# Reading a minibinder interface, swap by swap

The target was the UPF0122 protein HMPREF0634_0978 from Peptostreptococcus, or possibly one domain of it. Its site was mostly helical, mixing hydrophobic and charged side chains, and included the end of the chain.

Target sequence: MDIQKMVEIEILYSQYGPLLTDKQRDILSMYYEEDYSLGEISNILGTSRQSIFDSLKRSEKSLRDYEAKLGMVKKFKNIDEEINKLADKVENLGKKSGNLEESSQLIELIDKIRELI

Starting minibinder, 71 residues: SYSRSPYFAAKAAARLLLGDRGEFDENSEADLRLWLLAARAYRRVRERYGEDELTADELVQAVVDDVERRR

This is the structural model for those sequences.
């Protein structure tokens, strides 16, 4: 199985899972988190393998469509990258200027921003 | 309030689990597997605690602890 796809789906699922139905979440969790086969999920839920496969495909599409339209995962990734660059610059500026108290206060503000996202 | 987003928290936890073995590499299968374990743990931790119950640091540490407990 493609590990990059598994990570992608797990991240999207964590972000957008509340927008899926309970049934969709249960099937996704069994397949992607518990590593059950389609046959095993079919036996557990009492539905056909085709029905399980169709649910997974619809859920994966929905998760990708939510990200395509909302872009929250990409946006938070980009903000994280910029916040880390800012923190590095603030730390270096504090070292060069000797103004360690001010740079520490700015790092605390940066950490508050990280809590918001 | 914000969820400490899955991307941030899971990846931060994966970096902590990596330790001093180097920087996290998104092209490394081993690092991606660590991230996958952290992302799964993130969901378990978020189901266990309320939205605002943990700070970001507490959330990341809970994810690390969950991964280590299951190994």
């Amino acid at each position: 199985m493609d590990i990059q796809k598994m990570v992608e789906i797990e991240i999207l699922y964590s972000q957008y899972g509340p927008l899926l139905t309970d049934k969709q979440r249960d099937i996704l969790s069994m397949y992607y988190e518990e590593d059950y086969s389609l046959g095993e999920i079919s036996n557990i839920l009492g539905t056909s393998r085709q029905s399980i496969f169709d649910s997974l495909k619809r859920s994966e599409k929905s998760l990708r469509d939510y990200e395509a339209k909302l872009g929250m995962v990409k946006k938070f990734k980009n903000i994280d990258e910029e916040i880390n660059k800012l923190a590095d610059k603030v730390e270096n500026l504090g070292k060069k200027s000797g103004n360690l108290e001010e740079s520490s206060q700015l790092i605390e503000l940066i950490d508050k921003i990280r809590e918001l996202i | 309030s914000y969820s400490r987003s899955p991307y941030f928290a899971a990846k931060a936890a994966a970096r902590l689990l990596l330790g001093d073995r180097g920087e996290f590499d998104e092209n490394s299968e081993a690092d991606l597997r660590l991230w996958l374990l952290a992302a799964r743990a993130y969901r378990r931790v978020r189901e266990r605690y309320g939205e605002d119950e943990l700070t970001a640091d507490e959330l990341v540490q809970a994810v690390v602890d969950d991964v280590e407990r299951r190994r």

Nothing here was measured experimentally: all structures and binding effects were computed predictions. Each candidate carried one or more swaps chosen by a script and was compared with the parent sequence, the best design up to that point. Residues belong to the binder unless marked as the target's.

## 1. Tyr2→Phe

Tyr2, in the binder's opening loop, only grazed target Glu115. Under Tyr2→Phe, predicted binding was better, and this candidate became the parent sequence.

Phe2 lay against target Phe76, Ile79, Asp80 and Ile117. Its backbone, along with Ser1 and Ser3, hydrogen-bonded to the target's C-terminal backbone, while Ser5 lost such a bond. Removing the hydroxyl probably let the ring settle into this largely hydrophobic patch.

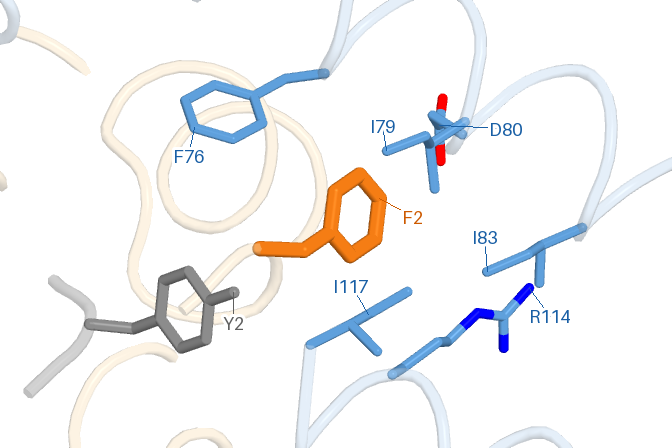
Tyr2→Phe near target Phe76, Ile79 and Ile117, with the old side chain overlaid in gray, the new one in orange and target residues in blue. Only one of the repeated predictions is pictured each time, with dashes for its possible hydrogen bonds; the description keeps to bonds found in a majority of the models.

## 2. Ala39→Tyr

Ala39, in helix 2, rested against target Glu10. The Ala39→Tyr variant's engagement with the target was predicted to fade sharply.

Tyr39 hydrogen-bonded to target Glu10 and Glu33, but the opening loop lost contacts with target Phe76, Ile79 and Ile117. Accommodating the bulky ring may have cost more elsewhere than its new bonds repaid.

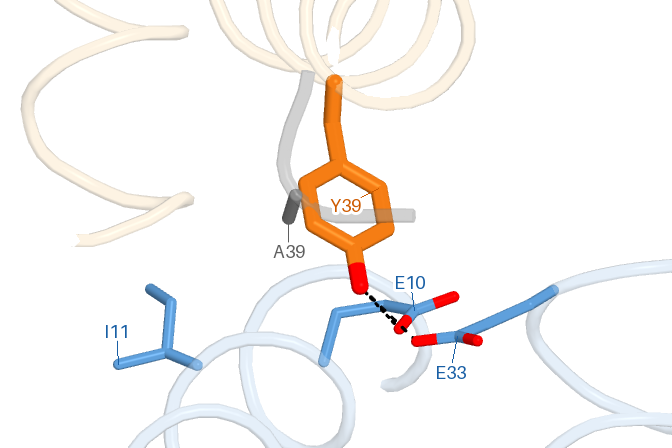
Ala39→Tyr with target Glu10, Ile11 and Glu33.

## 3. Ser5→Lys

Ser5, in the opening loop, touched target Phe76. From what the model said, Ser5→Lys likely diminished binding greatly.

Lys5 reached target Phe76 and Ile117, while Phe2 lost target Phe76 and Ile79. The long, charged side chain may have crowded the phenylalanine out.

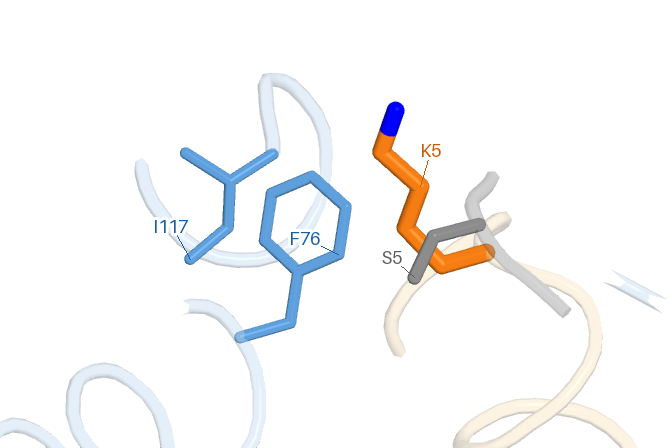
Ser5→Lys with target Phe76 and Ile117.

## 4. Arg40→Asn

Arg40, in helix 2, lay against target Glu10 and Glu33, hydrogen-bonded to the backbone of target Tyr32 and formed a salt bridge with target Asp35. Under Arg40→Asn, predicted binding was far worse.

The binder could not be placed reliably, so its new contacts were unknown. Asparagine probably lacked the reach and positive charge suited to this acidic patch.

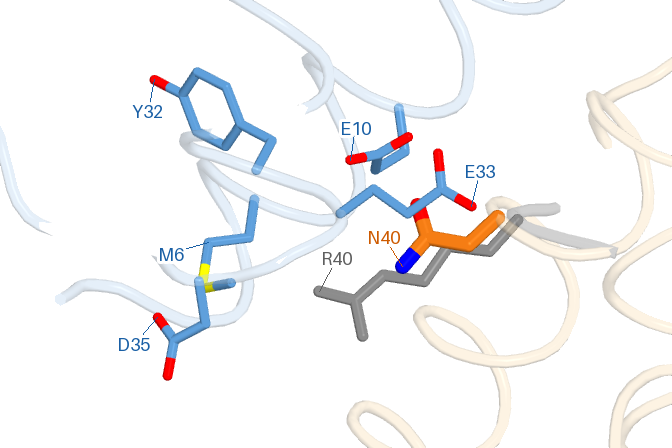
Arg40→Asn with target Glu10, Tyr32, Glu33 and Asp35.

## 5. Arg15→Tyr

Arg15, in helix 1, just brushed target Asp80. The Arg15→Tyr variant's modelled engagement fell steeply.

Tyr15 found no lasting partner, and Ser1 and Phe2 lost their hydrogen bonds to target Ile117. Removing a positive charge near an aspartate may have mattered, since electrostatic attraction does not require close contact.

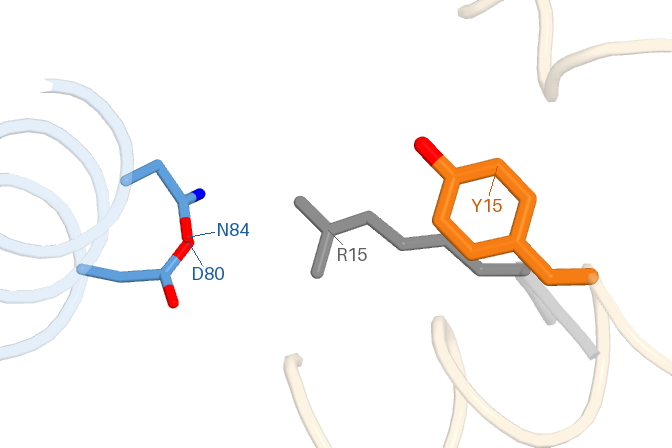
Arg15→Tyr with target Asp80 and Asn84.

## 6. Leu32→Ala/Arg33→Leu

In helix 2, Leu32 touched target Ile3 and Gln4, and Arg33 touched the same isoleucine. According to the model, Leu32→Ala/Arg33→Leu likely weakened binding severely.

Both new residues merely skimmed the target, and Phe2 lost target Phe76 and Ile79. Shorter side chains probably covered the target's first helix less well, though neither swap could be blamed individually.

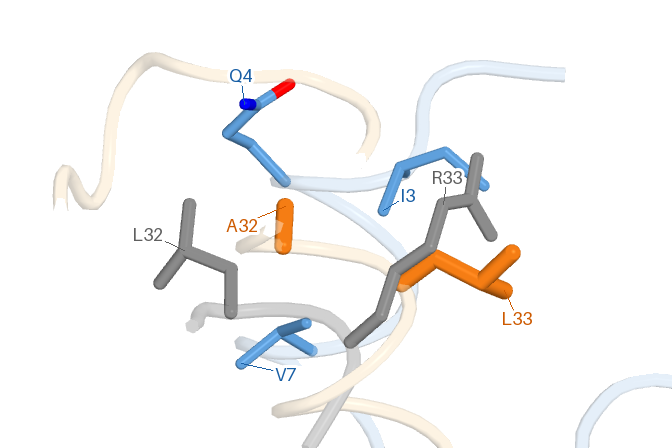
Leu32→Ala/Arg33→Leu with target Ile3, Gln4 and Val7.

## 7. Ser3→Asp/Arg40→Phe

Ser3, in the opening loop, hydrogen-bonded to the target backbone at Arg114, Glu115 and Ile117, while Arg40 occupied the acidic patch. Under Ser3→Asp/Arg40→Phe, computed binding was much worse.

No dependable arrangement of the complex emerged. Losing Arg40 could have been enough, as candidate 4 suggested, but the aspartate's share was unknown.

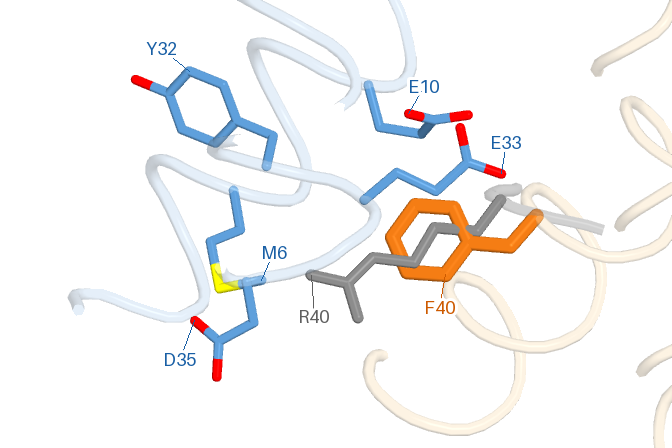
The Arg40→Phe swap with target Glu10, Tyr32, Glu33 and Asp35.

## 8. Tyr7→Asn

Tyr7, in helix 1, leaned on target Phe76 and Lys77. The Tyr7→Asn variant's engagement was expected to fade.

Asn7 held no consistent contact, the binder shifted, and Phe2 lost part of its packing. A small polar amide probably could not replace the ring's broad surface.

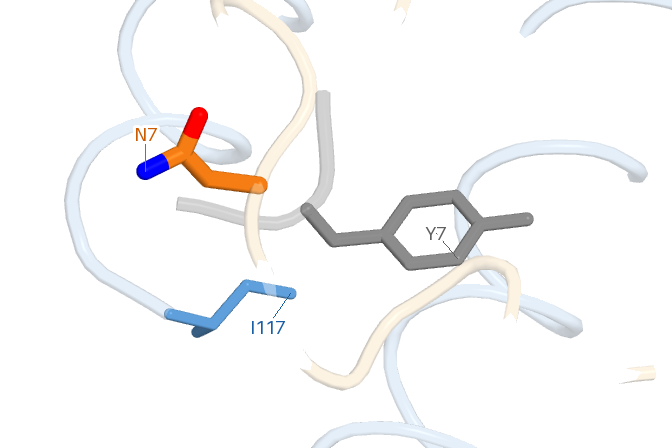
Tyr7→Asn with target Ile117, the old binder overlaid on the new pose.

## 9. Trp35→Phe

Trp35, in helix 2, covered target Val7 and Ile11. From what the model said, Trp35→Phe likely enhanced binding, and the swap joined Phe2 in the parent sequence.

Phe35 touched the same residues, so the contacts did not explain the gain. The smaller, wholly nonpolar ring may have fitted these aliphatic side chains more comfortably.

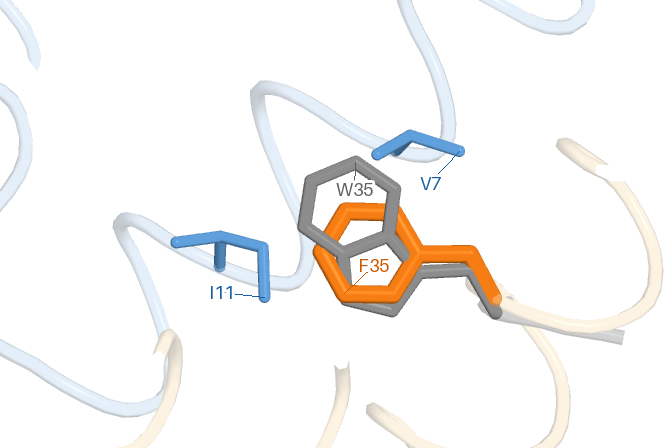
Trp35→Phe with target Val7 and Ile11.

## 10. Phe2→Met/Phe35→Trp

Phe2 now touched target Phe76 and Ile117, and Phe35 touched target Val7 and Ile11. Under Phe2→Met/Phe35→Trp, predicted binding was far worse.

The binder shifted and Met2 made no stable contact, while Trp35 kept its position's partners and added target Glu10. Undoing the previous gain and removing the loop's ring could both have contributed.

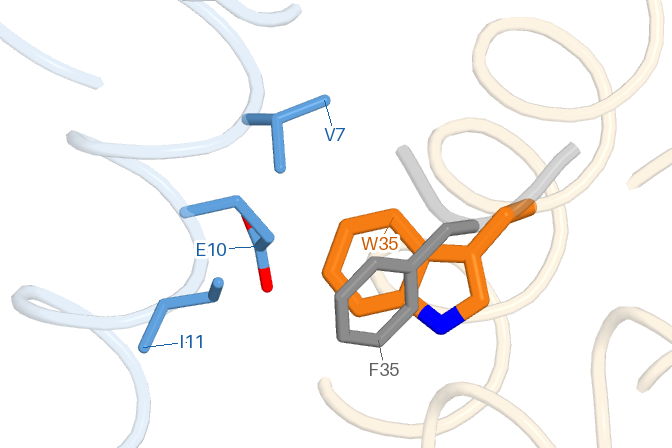
The Phe35→Trp swap with target Val7, Glu10 and Ile11.

## 11. Glu47→Arg

Glu47, in helix 2, had no regular contact with the target. The Glu47→Arg variant's computed engagement dropped sharply.

Arg47 scarcely reached target Glu33. Arg43 gained a salt bridge to target Glu10, but Arg40 lost its own to target Asp35. An extra positive charge may have disturbed the arginines already in place.

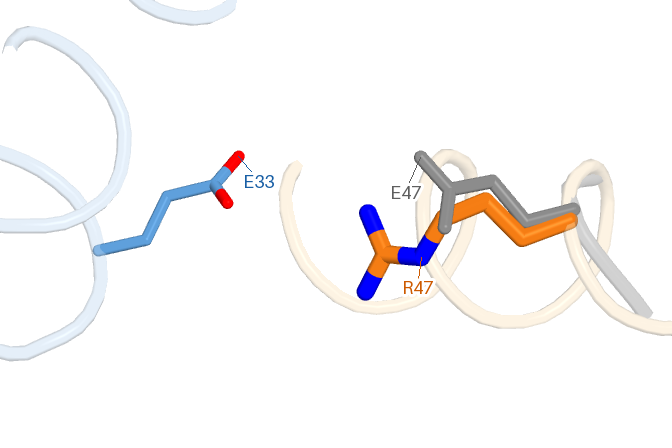
Glu47→Arg with target Glu33.

## 12. Phe8→Tyr/Arg33→Tyr

Phe8, in helix 1, sat against target Phe76, Ile79 and Asp80, and Arg33 against target Ile3. The model indicated that Phe8→Tyr/Arg33→Tyr likely enhanced binding, and both swaps entered the parent sequence.

Tyr8 only brushed target Asp80 and Arg114, Tyr33 stayed on target Ile3, and target Asp80 gained contact with Phe2 while losing Tyr7. A ring at position 33 may have suited the isoleucine, but the contacts offered no clear explanation, and neither swap was tested alone.

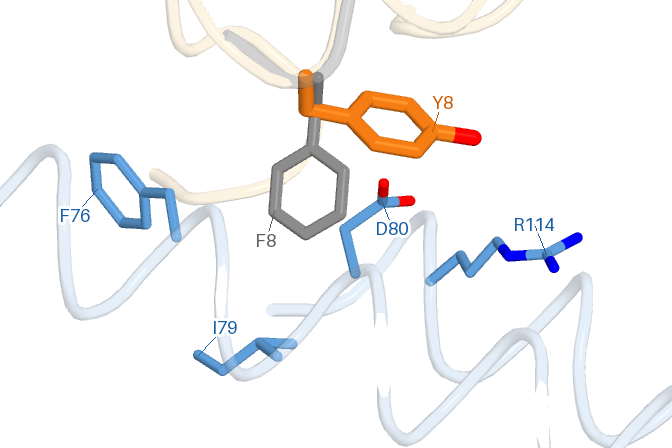
The Phe8→Tyr swap with target Phe76, Ile79, Asp80 and Arg114.

## 13. Arg15→Tyr/Arg40→His

Arg15 by now formed a salt bridge with target Asp80, and Arg40 still paired with target Asp35. Under Arg15→Tyr/Arg40→His, expected binding was much worse.

The binder's placement was uncertain. Removing either arginine had already fared badly, so both losses plausibly counted. Histidine, short and mostly neutral, was an unlikely stand-in.

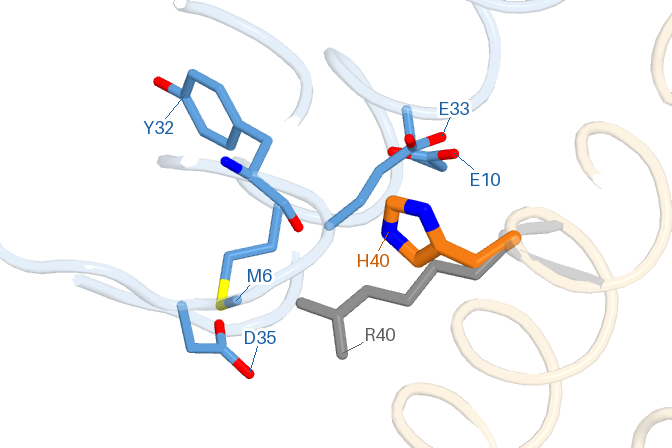
The Arg40→His swap, overlaid on the earlier pose, with target Glu10, Glu33 and Asp35.

## 14. Phe35→Arg

Phe35 lay over target Val7 and Ile11. The Phe35→Arg variant's engagement was predicted to weaken greatly.

The binder adopted a different pose, with Arg35 touching target Leu19 and hydrogen-bonding to its backbone. Burying a charge against valine and isoleucine was probably too costly for the original arrangement to survive.

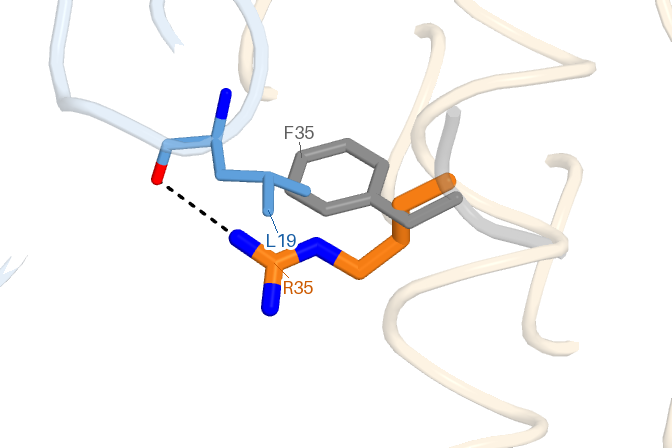
Phe35→Arg with target Leu19, the old binder overlaid on the new pose.

## 15. Ala39→Tyr/Arg43→His

Ala39 touched target Glu10. One turn along helix 2, Arg43 hydrogen-bonded to target Tyr13, touched target Ser14 and formed a salt bridge with target Glu33. By the model's account, Ala39→Tyr/Arg43→His likely diminished binding severely.

No trustworthy pose was found. Tyr39 had been damaging alone, so the cost of replacing Arg43 remained unresolved.

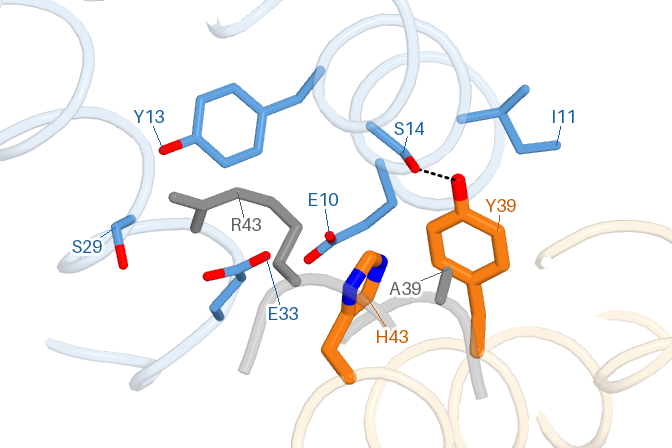
Ala39→Tyr/Arg43→His with target Glu10, Tyr13, Ser14 and Glu33.

## 16. Ser1→Asn

Ser1, at the binder's tip, hydrogen-bonded to the backbone of target Ile117. Under Ser1→Asn, predicted binding was essentially unaffected, and the parent sequence was kept.

Asn1 only grazed target Phe76, Glu115 and Ile117. The serine's bond probably contributed little, so its loss was an unlikely cause of the earlier declines.

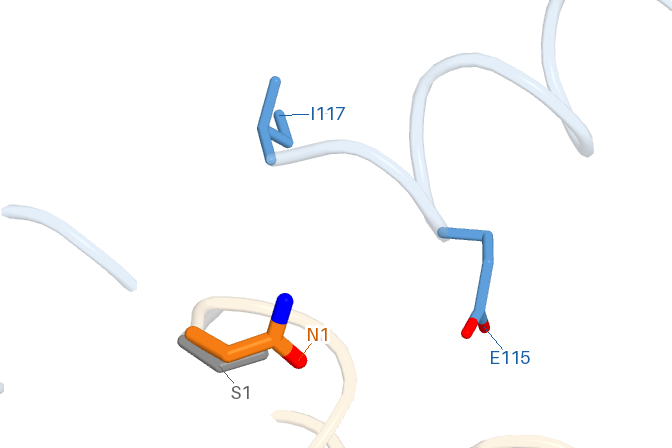
Ser1→Asn with target Glu115 and Ile117.

## 17. Phe2→Met

Phe2 nestled among target Phe76, Ile79, Asp80, Ile83 and Ile117, sharing a backbone hydrogen bond with the last. The Phe2→Met variant's modelled engagement faded steeply.

Met2 kept no steady hold, although Tyr8 gained contact with target Asp80. Unlike candidate 10, this isolated the swap, suggesting that the patch favored a flat, rigid ring over a flexible hydrophobic chain.

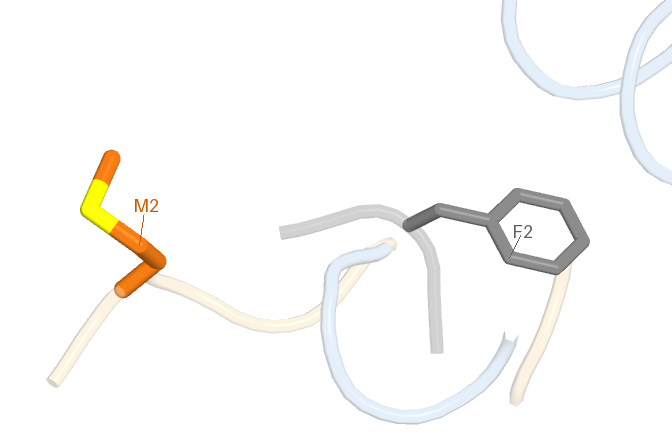
Phe2→Met, with the old binder overlaid on the new pose.

## 18. Pro6→Ala/Glu26→Ser

Pro6, in helix 1, touched target Ser14 and Gln15. Glu26, in a loop, formed a salt bridge with target Lys77 but lay near the like-charged target Glu81. From what the model said, Pro6→Ala/Glu26→Ser likely reduced binding greatly.

The complex could not be modelled with confidence. Losing proline's rigidity, the salt bridge or both may have been responsible.

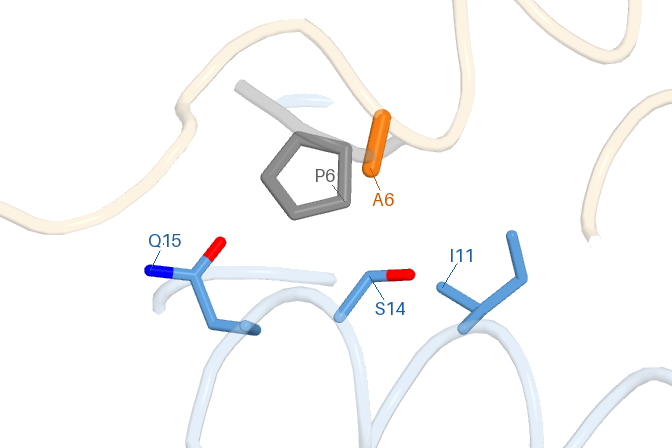
The Pro6→Ala swap with target Ile11, Ser14 and Gln15.

## What this target wanted from a binder

The best design was candidate 12, carrying Tyr2→Phe/Phe8→Tyr/Arg33→Tyr/Trp35→Phe. Its predicted binding was far better than the starting design's, and its interface was modelled confidently.

Final sequence: SFSRSPYYAAKAAARLLLGDRGEFDENSEADLYLFLLAARAYRRVRERYGEDELTADELVQAVVDDVERRR

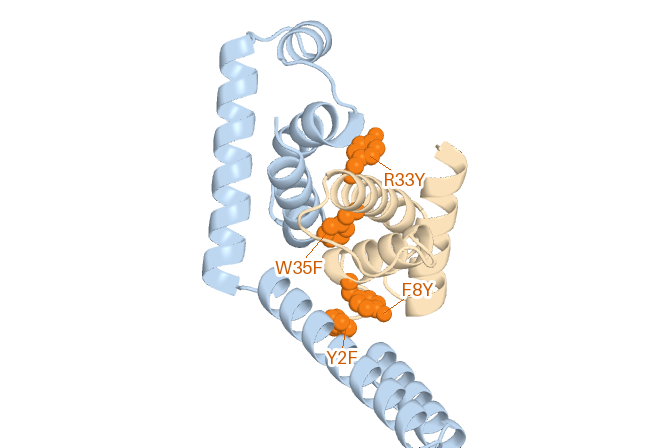
The final complex, with the target pale blue, the binder pale orange and side chains that differ from the start as orange spheres.

The predictions favored aromatic rings on the target's hydrophobic surfaces: Phe2 among target Phe76, Ile79, Ile83 and Ile117, Tyr7 against target Phe76 and Lys77, and Phe35 over target Val7 and Ile11. They also favored long, positive side chains at specific acidic sites, with Arg40 reaching target Asp35 and Arg15 facing target Asp80. Pro6, Leu32, Tyr33, Leu36 and Arg43 added contacts, though none was tested alone.

The predictions disfavored bulky replacements for Ser5 or Ala39, methionine at position 2, a small polar residue at 7, arginine at 35 or 47, and every tested replacement of Arg40. Overall, they favored refining the fit of existing rings while preserving the salt bridges.